The binder covered a mostly helical surface of a carrier domain-containing protein from Pseudomonadota. On one side lay a loop rich in aspartate, and beside it sat a patch of aromatic side chains with charged residues around its rim.

Target sequence: MTNDEIRSLLLQLIGDIAPEADPSSVADDADIREAFDLDSMDFANLVVAIHKRTGANIPEVDYRKLFTLGGAIAYVGKALGPSDSGG

Starting minibinder, 90 residues: SPEEEYERVKARVRKEVFAIESEVKRKERRGELTAEVLDDFIKRVKEIIKALEDLVEEYSDAEDLVELLLFHISNLEFLLKKLERLRAAQ

The predicted pose of the binder on its target:
């Protein structure tokens, strides 16, 4: 998936969790919890949704990398890329 | 051991933090977030933050535990900001 495809997927998943949210004009460095008014349960649901849609396993020590949209795109892109496994 | 504290922190935060957020949601839906209720939630959240910050200082060398602690501190500070915003609107 390209970064643009990952961004679109993430915004779709956030919209499913917080349907009143406005995804337009969200900067990559913006905190998604503030931008979309997500609580801890919403964030946990987002992580579960990412796993269900992509297969990416996201350990709790990495959750802080997902606080920004850009960080989440980078993390998912690395987890889905050709990867170091198999190599 | 840092590994035992890592698992203990996960269990404690899941039990305490999710419970507080669930209770806040319930009272918000019912219009029961009075100033007194919000002050109680704010106090409880601040106490948890303090406990986690103490662990960061105690286990500063344990990188994975520190990352876990900082994640939960950040979530609690976000919740605290929301509670304080609601309190100011009372």
């Amino acid at each position: 998936m390209t970064n643009d495809e990952i961004r679109s997927l993430l915004l779709q998943l956030i919209g499913d969790i917080a349907p009143e949210a406005d995804p337009s004009s969200v900067a990559d460095d913006a905190d998604i919890r503030e931008a979309f008014d997500l609580d801890s349960m919403d964030f946990a649901n987002l992580v579960v949704a990412i796993h269900k849609r992509t297969g990416a396993n996201i350990p709790e020590v990495d959750y802080r990398k997902l606080f920004t949209l850009g960080g989440a795109i980078a993390y998912v892109g690395k987890a889905l890329g050709p990867s170091d496994s198999g190599g | 051991s840092p590994e035992e504290e890592y698992e203990r922190v996960k269990a404690r935060v899941r039990k305490e933090v999710f419970a507080i957020e669930s209770e806040v949601k319930r009272k918000e839906r019912r219009g029961e977030l009075t100033a007194e209720v919000l002050d109680d939630f704010i106090k409880r959240v601040k106490e948890i933050i303090k406990a986690l910050e103490d662990l960061v200082e105690e286990y500063s060398d344990a990188e994975d535990l520190v990352e876990l602690l900082l994640f939960h501190i950040s979530n609690l500070e976000f919740l605290l900001k929301k509670l304080e915003r609601l309190r100011a609107a009372q």

The binder met this surface with helices 1 and 3. On helix 1, its E21 and K25 faced the target's loop around D39. On helix 3, its F71 lay against the target's F43, Y63, R64 and F67. Each variant was made from the best design so far, the incumbent, and compared with it. All structures and effects on binding were predicted by computer, not measured.

## Variant 1: K25R

K25R, on helix 1, was predicted to be neutral. Arginine kept the positive charge and the salt bridge to the target's D39. A new bridge elsewhere, from binder K82 to target D37, brought no evident advantage, and the starting design stayed.

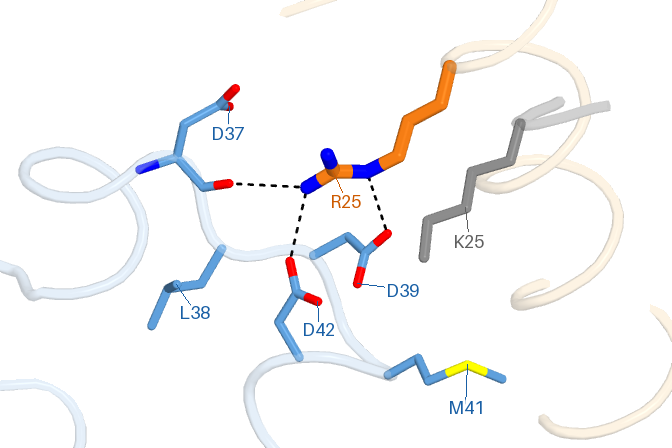
K25R near target D37, D39 and D42, with the old side chain gray, the new one orange and target residues blue. The close-ups each come from a single predicted structure, whose polar contacts are dashed; the text follows the consensus of the predictions, so the two can differ.

## Variant 2: L68V

The model rated L68V, on helix 3, strongly beneficial. Leucine had only grazed the target's E60, whereas valine rested against it. Binder H72 gained a hydrogen bond to E60, K25 reached target D42 and F71 met target S40, although binder Y6 and K10 lost some packing. The shorter side chain may have let the helices seat better. This became the incumbent.

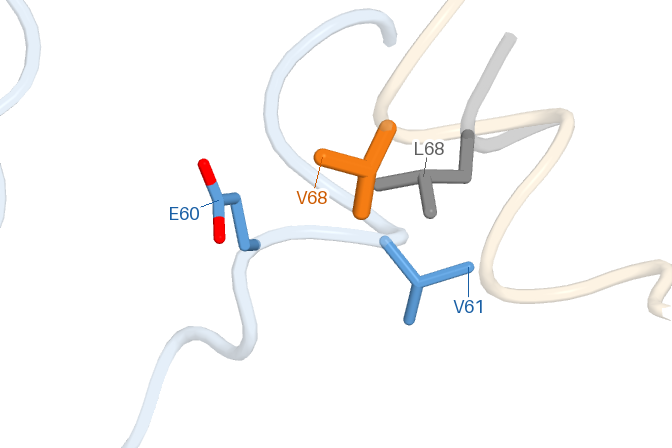
L68V beside target E60 and V61.

## Variant 3: K25Y

With K25Y, the design was far less likely to bind, by the model. Lysine had formed salt bridges with target D39 and D42, while tyrosine merely brushed D39. Binder F18 and E21 lost contacts nearby, suggesting that a bulky ring suited this acidic stretch poorly. The swap was dropped.

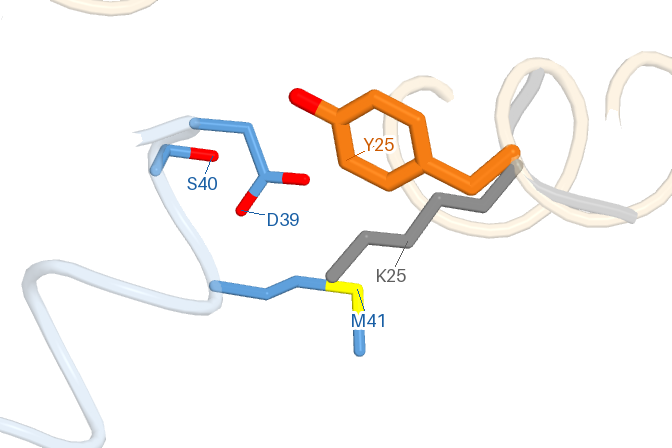
K25Y near target D39, S40 and M41, with the old binder laid onto the new pose.

## Variant 4: N75D

N75D, on helix 3, was predicted to be deleterious and was set aside. Asparagine had hydrogen-bonded to target R33. Aspartate might seem a natural partner for that arginine, but it bonded to target S40 instead. The salt bridges from binder R14 to target E60 and binder K25 to target D42 also disappeared.

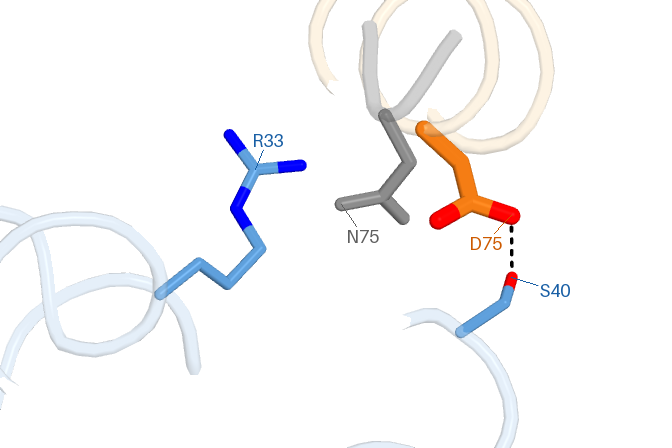
N75D with target R33 and S40.

## Variant 5: D64K + E67Y

The helix 3 pair D64K + E67Y made binding less likely in the model. Both positions still touched target V61, but tyrosine could not replace glutamate's salt bridge to target R64, and binder L70 and H72 lost contacts too. Removing negative charge near an arginine plausibly hurt, though neither swap was tested alone. The incumbent held.

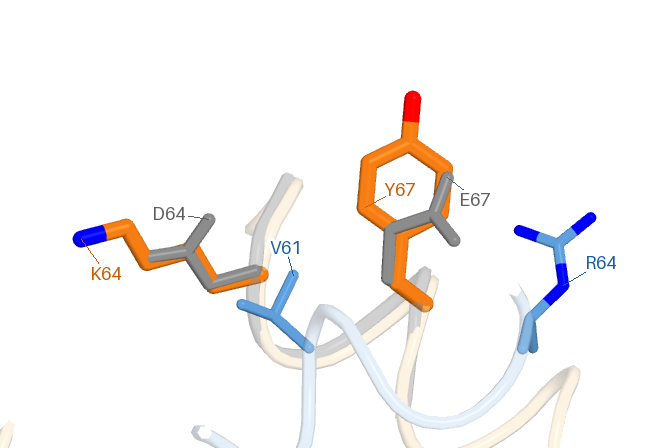
D64K + E67Y beside target V61 and R64.

## Variant 6: V17A + L70K

For V17A + L70K, the predicted effect was deleterious. Position 17, on helix 1, only skimmed target S40 with either side chain. On helix 3, lysine kept leucine's contact with target R64 but put like charges close together. Repulsion is a reasonable suspect, although a cost from alanine cannot be excluded. Neither swap was kept.

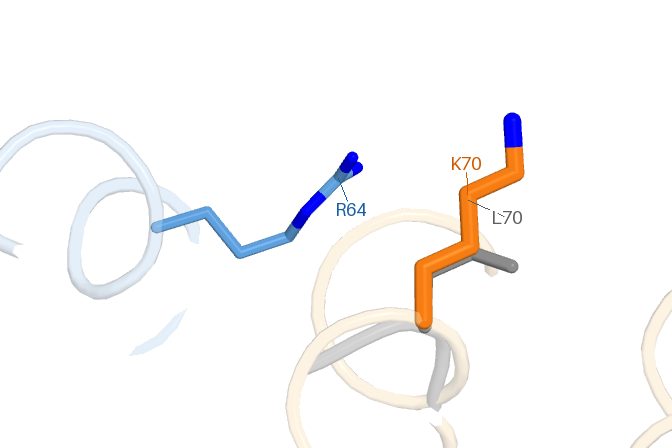
L70K next to target R64.

## Variant 7: F71R

F71R was predicted to be strongly deleterious. Phenylalanine had nestled among target S40, F43, Y63, R64 and F67. With arginine, the model could not place the binder reliably, so there were no new contacts to interpret. A positive charge probably fitted badly in an aromatic patch bordered by R64, and F71 stayed.

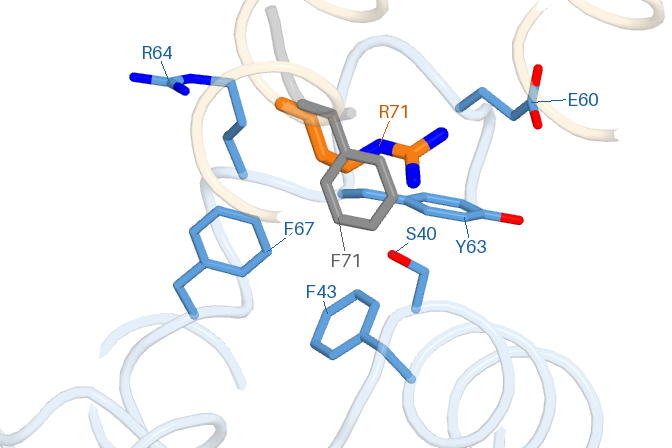
F71R with target F43, Y63, R64 and F67.

## Variant 8: K25I + L70W

Combining K25I + L70W left the design much less likely to bind, by the model, and both were discarded. Tryptophan still leaned on target R64, but isoleucine gave up the salt bridges to target D39 and D42 and found no lasting partner. Binder F18 and E21 lost the same contacts as with K25Y, which points toward position 25 without clearing the tryptophan.

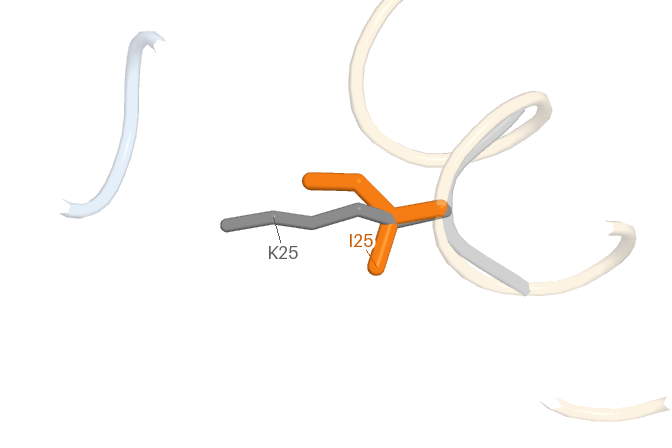
K25I, with the old binder laid onto the new pose and no target residue near enough to draw.

## Variant 9: E21D + E67D

E21D + E67D, which shortened each side chain by a carbon, was strongly deleterious in the prediction. Binder D67 retained the contacts with target V61 and R64. Binder D21 still hydrogen-bonded to target S40, but lost glutamate's packing against D39 and S40 and its bond to the M41 backbone. Since charge was unchanged, reach probably mattered, perhaps chiefly at position 21. Both glutamates were retained.

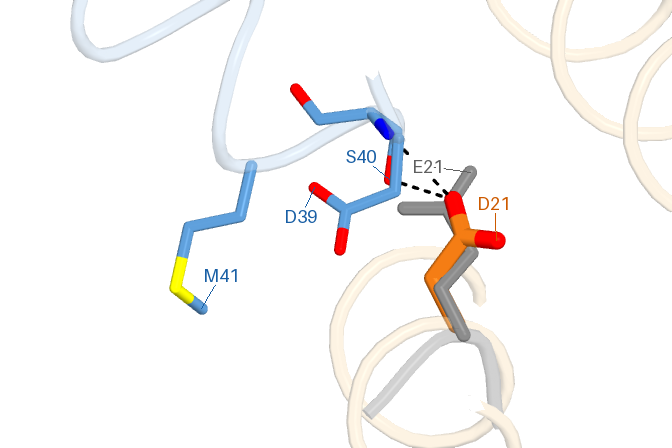
E21D beside target D39, S40 and M41.

## Variant 10: L70D

The model judged L70D neutral, leaving the incumbent in place. Aspartate preserved leucine's contact with target R64 and added a salt bridge to it. Charged groups must shed some water to pair up, which may explain why the extra bridge gave no clear gain.

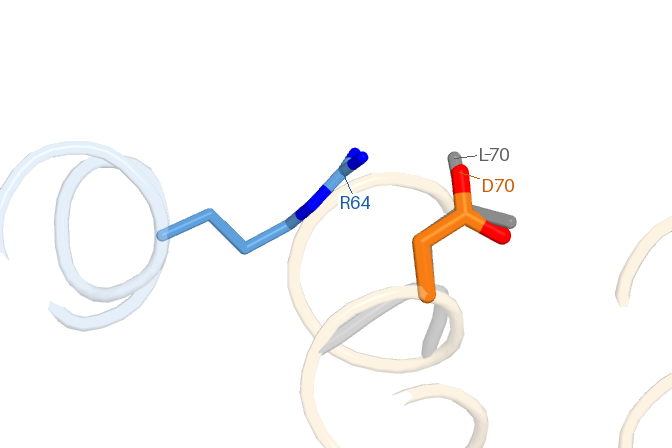
L70D next to target R64.

## Variant 11: D64A + F71N

D64A + F71N was predicted to be deleterious. Alanine maintained the contact with target V61. Asparagine hydrogen-bonded to the backbone of target E60 and still touched F67, but no longer lay against S40, F43, Y63 or R64. Losing the ring is the likelier cause, although the swaps came together. Neither went forward.

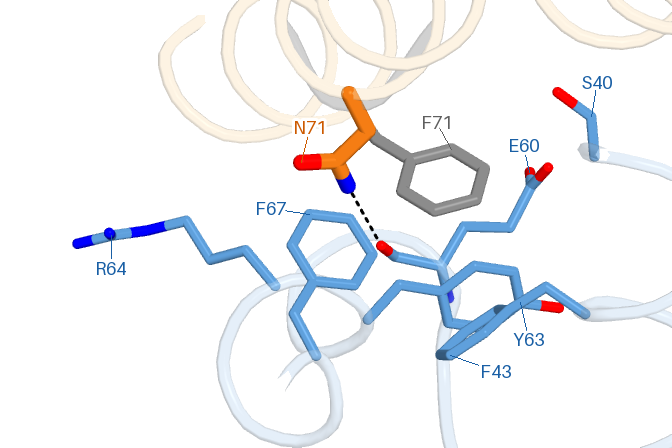
F71N with target F43, E60, Y63, R64 and F67.

## Variant 12: F78V

F78V, farther along helix 3, made the design more likely to bind, by the model. Phenylalanine had rested against target R33 and E34. Valine touched only E34, and binder K81 gained a salt bridge to that residue, while binder H72 lost its hydrogen bond to target E60. A smaller side chain may have left these charged groups more room to pair. The variant took over as incumbent.

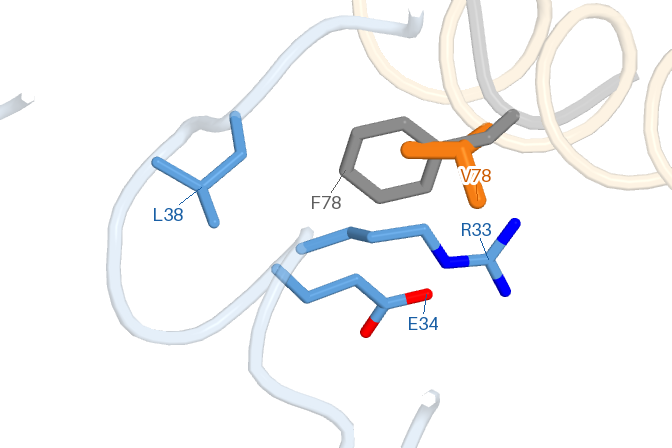
F78V near target R33, E34 and L38.

## Variant 13: F71D

The predicted effect of F71D was strongly deleterious. Aspartate formed a salt bridge with target R64 but abandoned the aromatic patch, and binder R14, D64 and L70 lost their contacts as well. An ion pair apparently could not replace the ring's broad nonpolar surface. The incumbent stood.

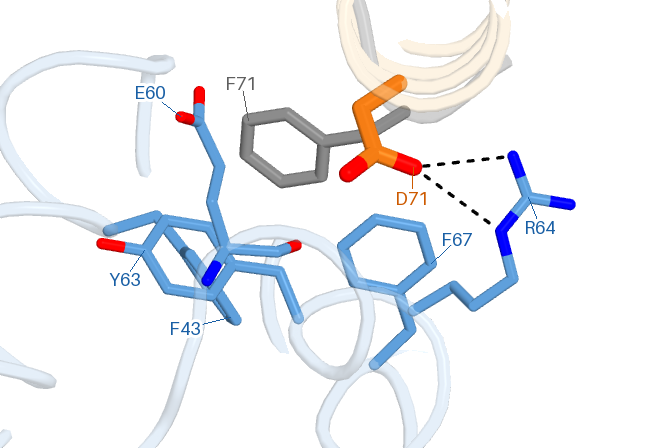
F71D with target F43, Y63, R64 and F67.

## Variant 14: K25R + H72Y

K25R + H72Y was predicted to be beneficial and became the incumbent. Arginine kept the salt bridges to target D39 and D42 and also engaged the side chain and backbone of D37. On helix 3, histidine had scarcely reached target E60, whereas tyrosine hydrogen-bonded to it and lay against both E60 and S40. The earlier neutral result for K25R hints that tyrosine mattered more, but it came from a different background.

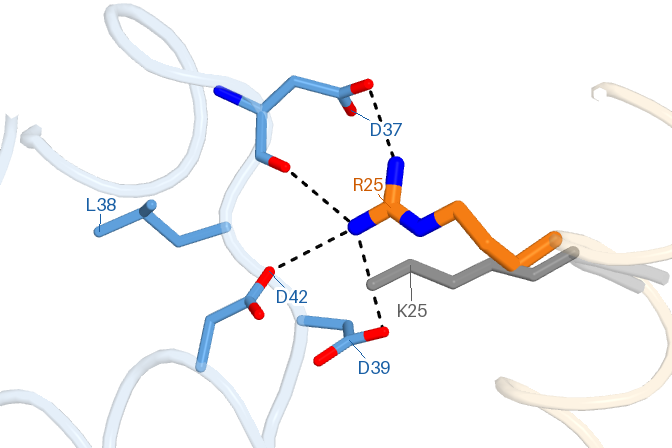
K25R beside target D37, L38, D39 and D42.

## Variant 15: R25N

With R25N, modelled binding was about as likely as before. Asparagine replaced arginine's whole network with a hydrogen bond to target D39. In this background, then, a polar contact seemed sufficient without a positive charge. The incumbent kept its arginine.

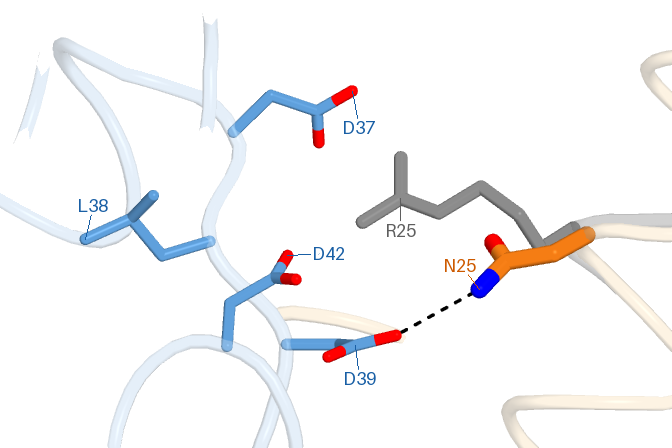
R25N beside target D37, L38, D39 and D42.

## Variant 16: K15E + F18Y

K15E + F18Y, both on helix 1, came out neutral in the prediction and was not carried forward. Position 15 had no consistent partner on the target with either charge. At position 18, tyrosine covered target S40 and M41 much as phenylalanine had.

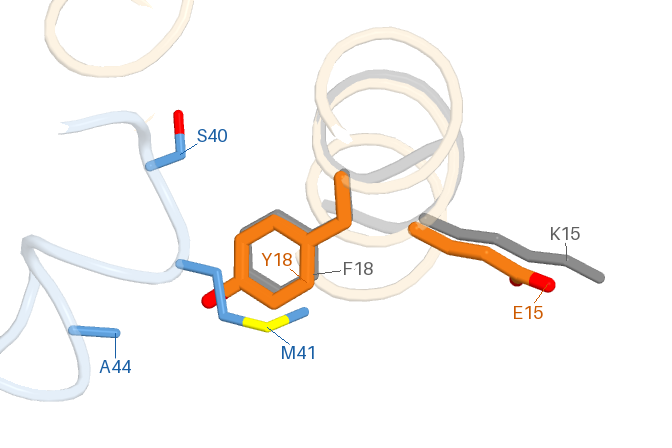
K15E + F18Y with target S40, M41 and A44.

## What the target wants

The best design was variant 14, carrying K25R + L68V + H72Y + F78V. By the model it was far more likely to bind than the start, and its interface was predicted with confidence.

Final sequence: SPEEEYERVKARVRKEVFAIESEVRRKERRGELTAEVLDDFIKRVKEIIKALEDLVEEYSDAEDLVEVLLFYISNLEVLLKKLERLRAAQ

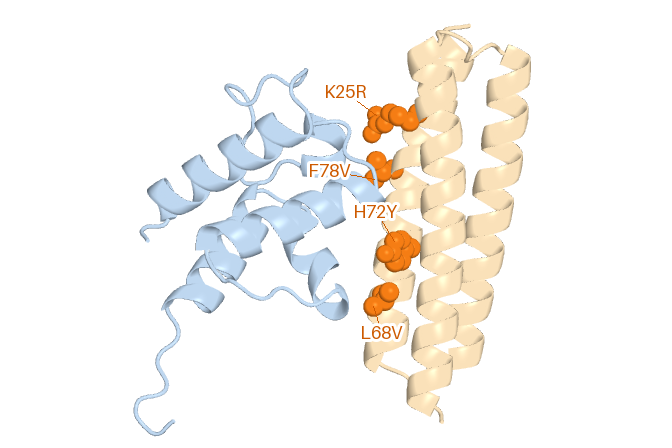
The final complex, with the target pale blue, the binder pale orange and side chains that differ from the start as orange spheres.

On binder helix 3, the predictions favor phenylalanine at 71, set against target F43, Y63, R64 and F67. Every variant with a charged or polar replacement there fared worse. Around that anchor, they favor compact valines at 68 and 78, facing target E60 and E34, and asparagine over aspartate at 75, facing R33. Tyrosine at 72, touching target S40 and E60, was favored together with R25.

On helix 1, they favor a side chain at 25 that can bond with the acidic loop, whether lysine, arginine or, in the final background, asparagine. Either phenylalanine or tyrosine serves at 18. Paired swaps also suggest keeping glutamate's length at 21 and acidic residues at 64 and 67, though their separate contributions remain uncertain.

The predictions argue against tyrosine at binder position 25 and, less firmly, against isoleucine there or added positive charge near target R64. Above all, they disfavor trading the central aromatic contact for a salt bridge.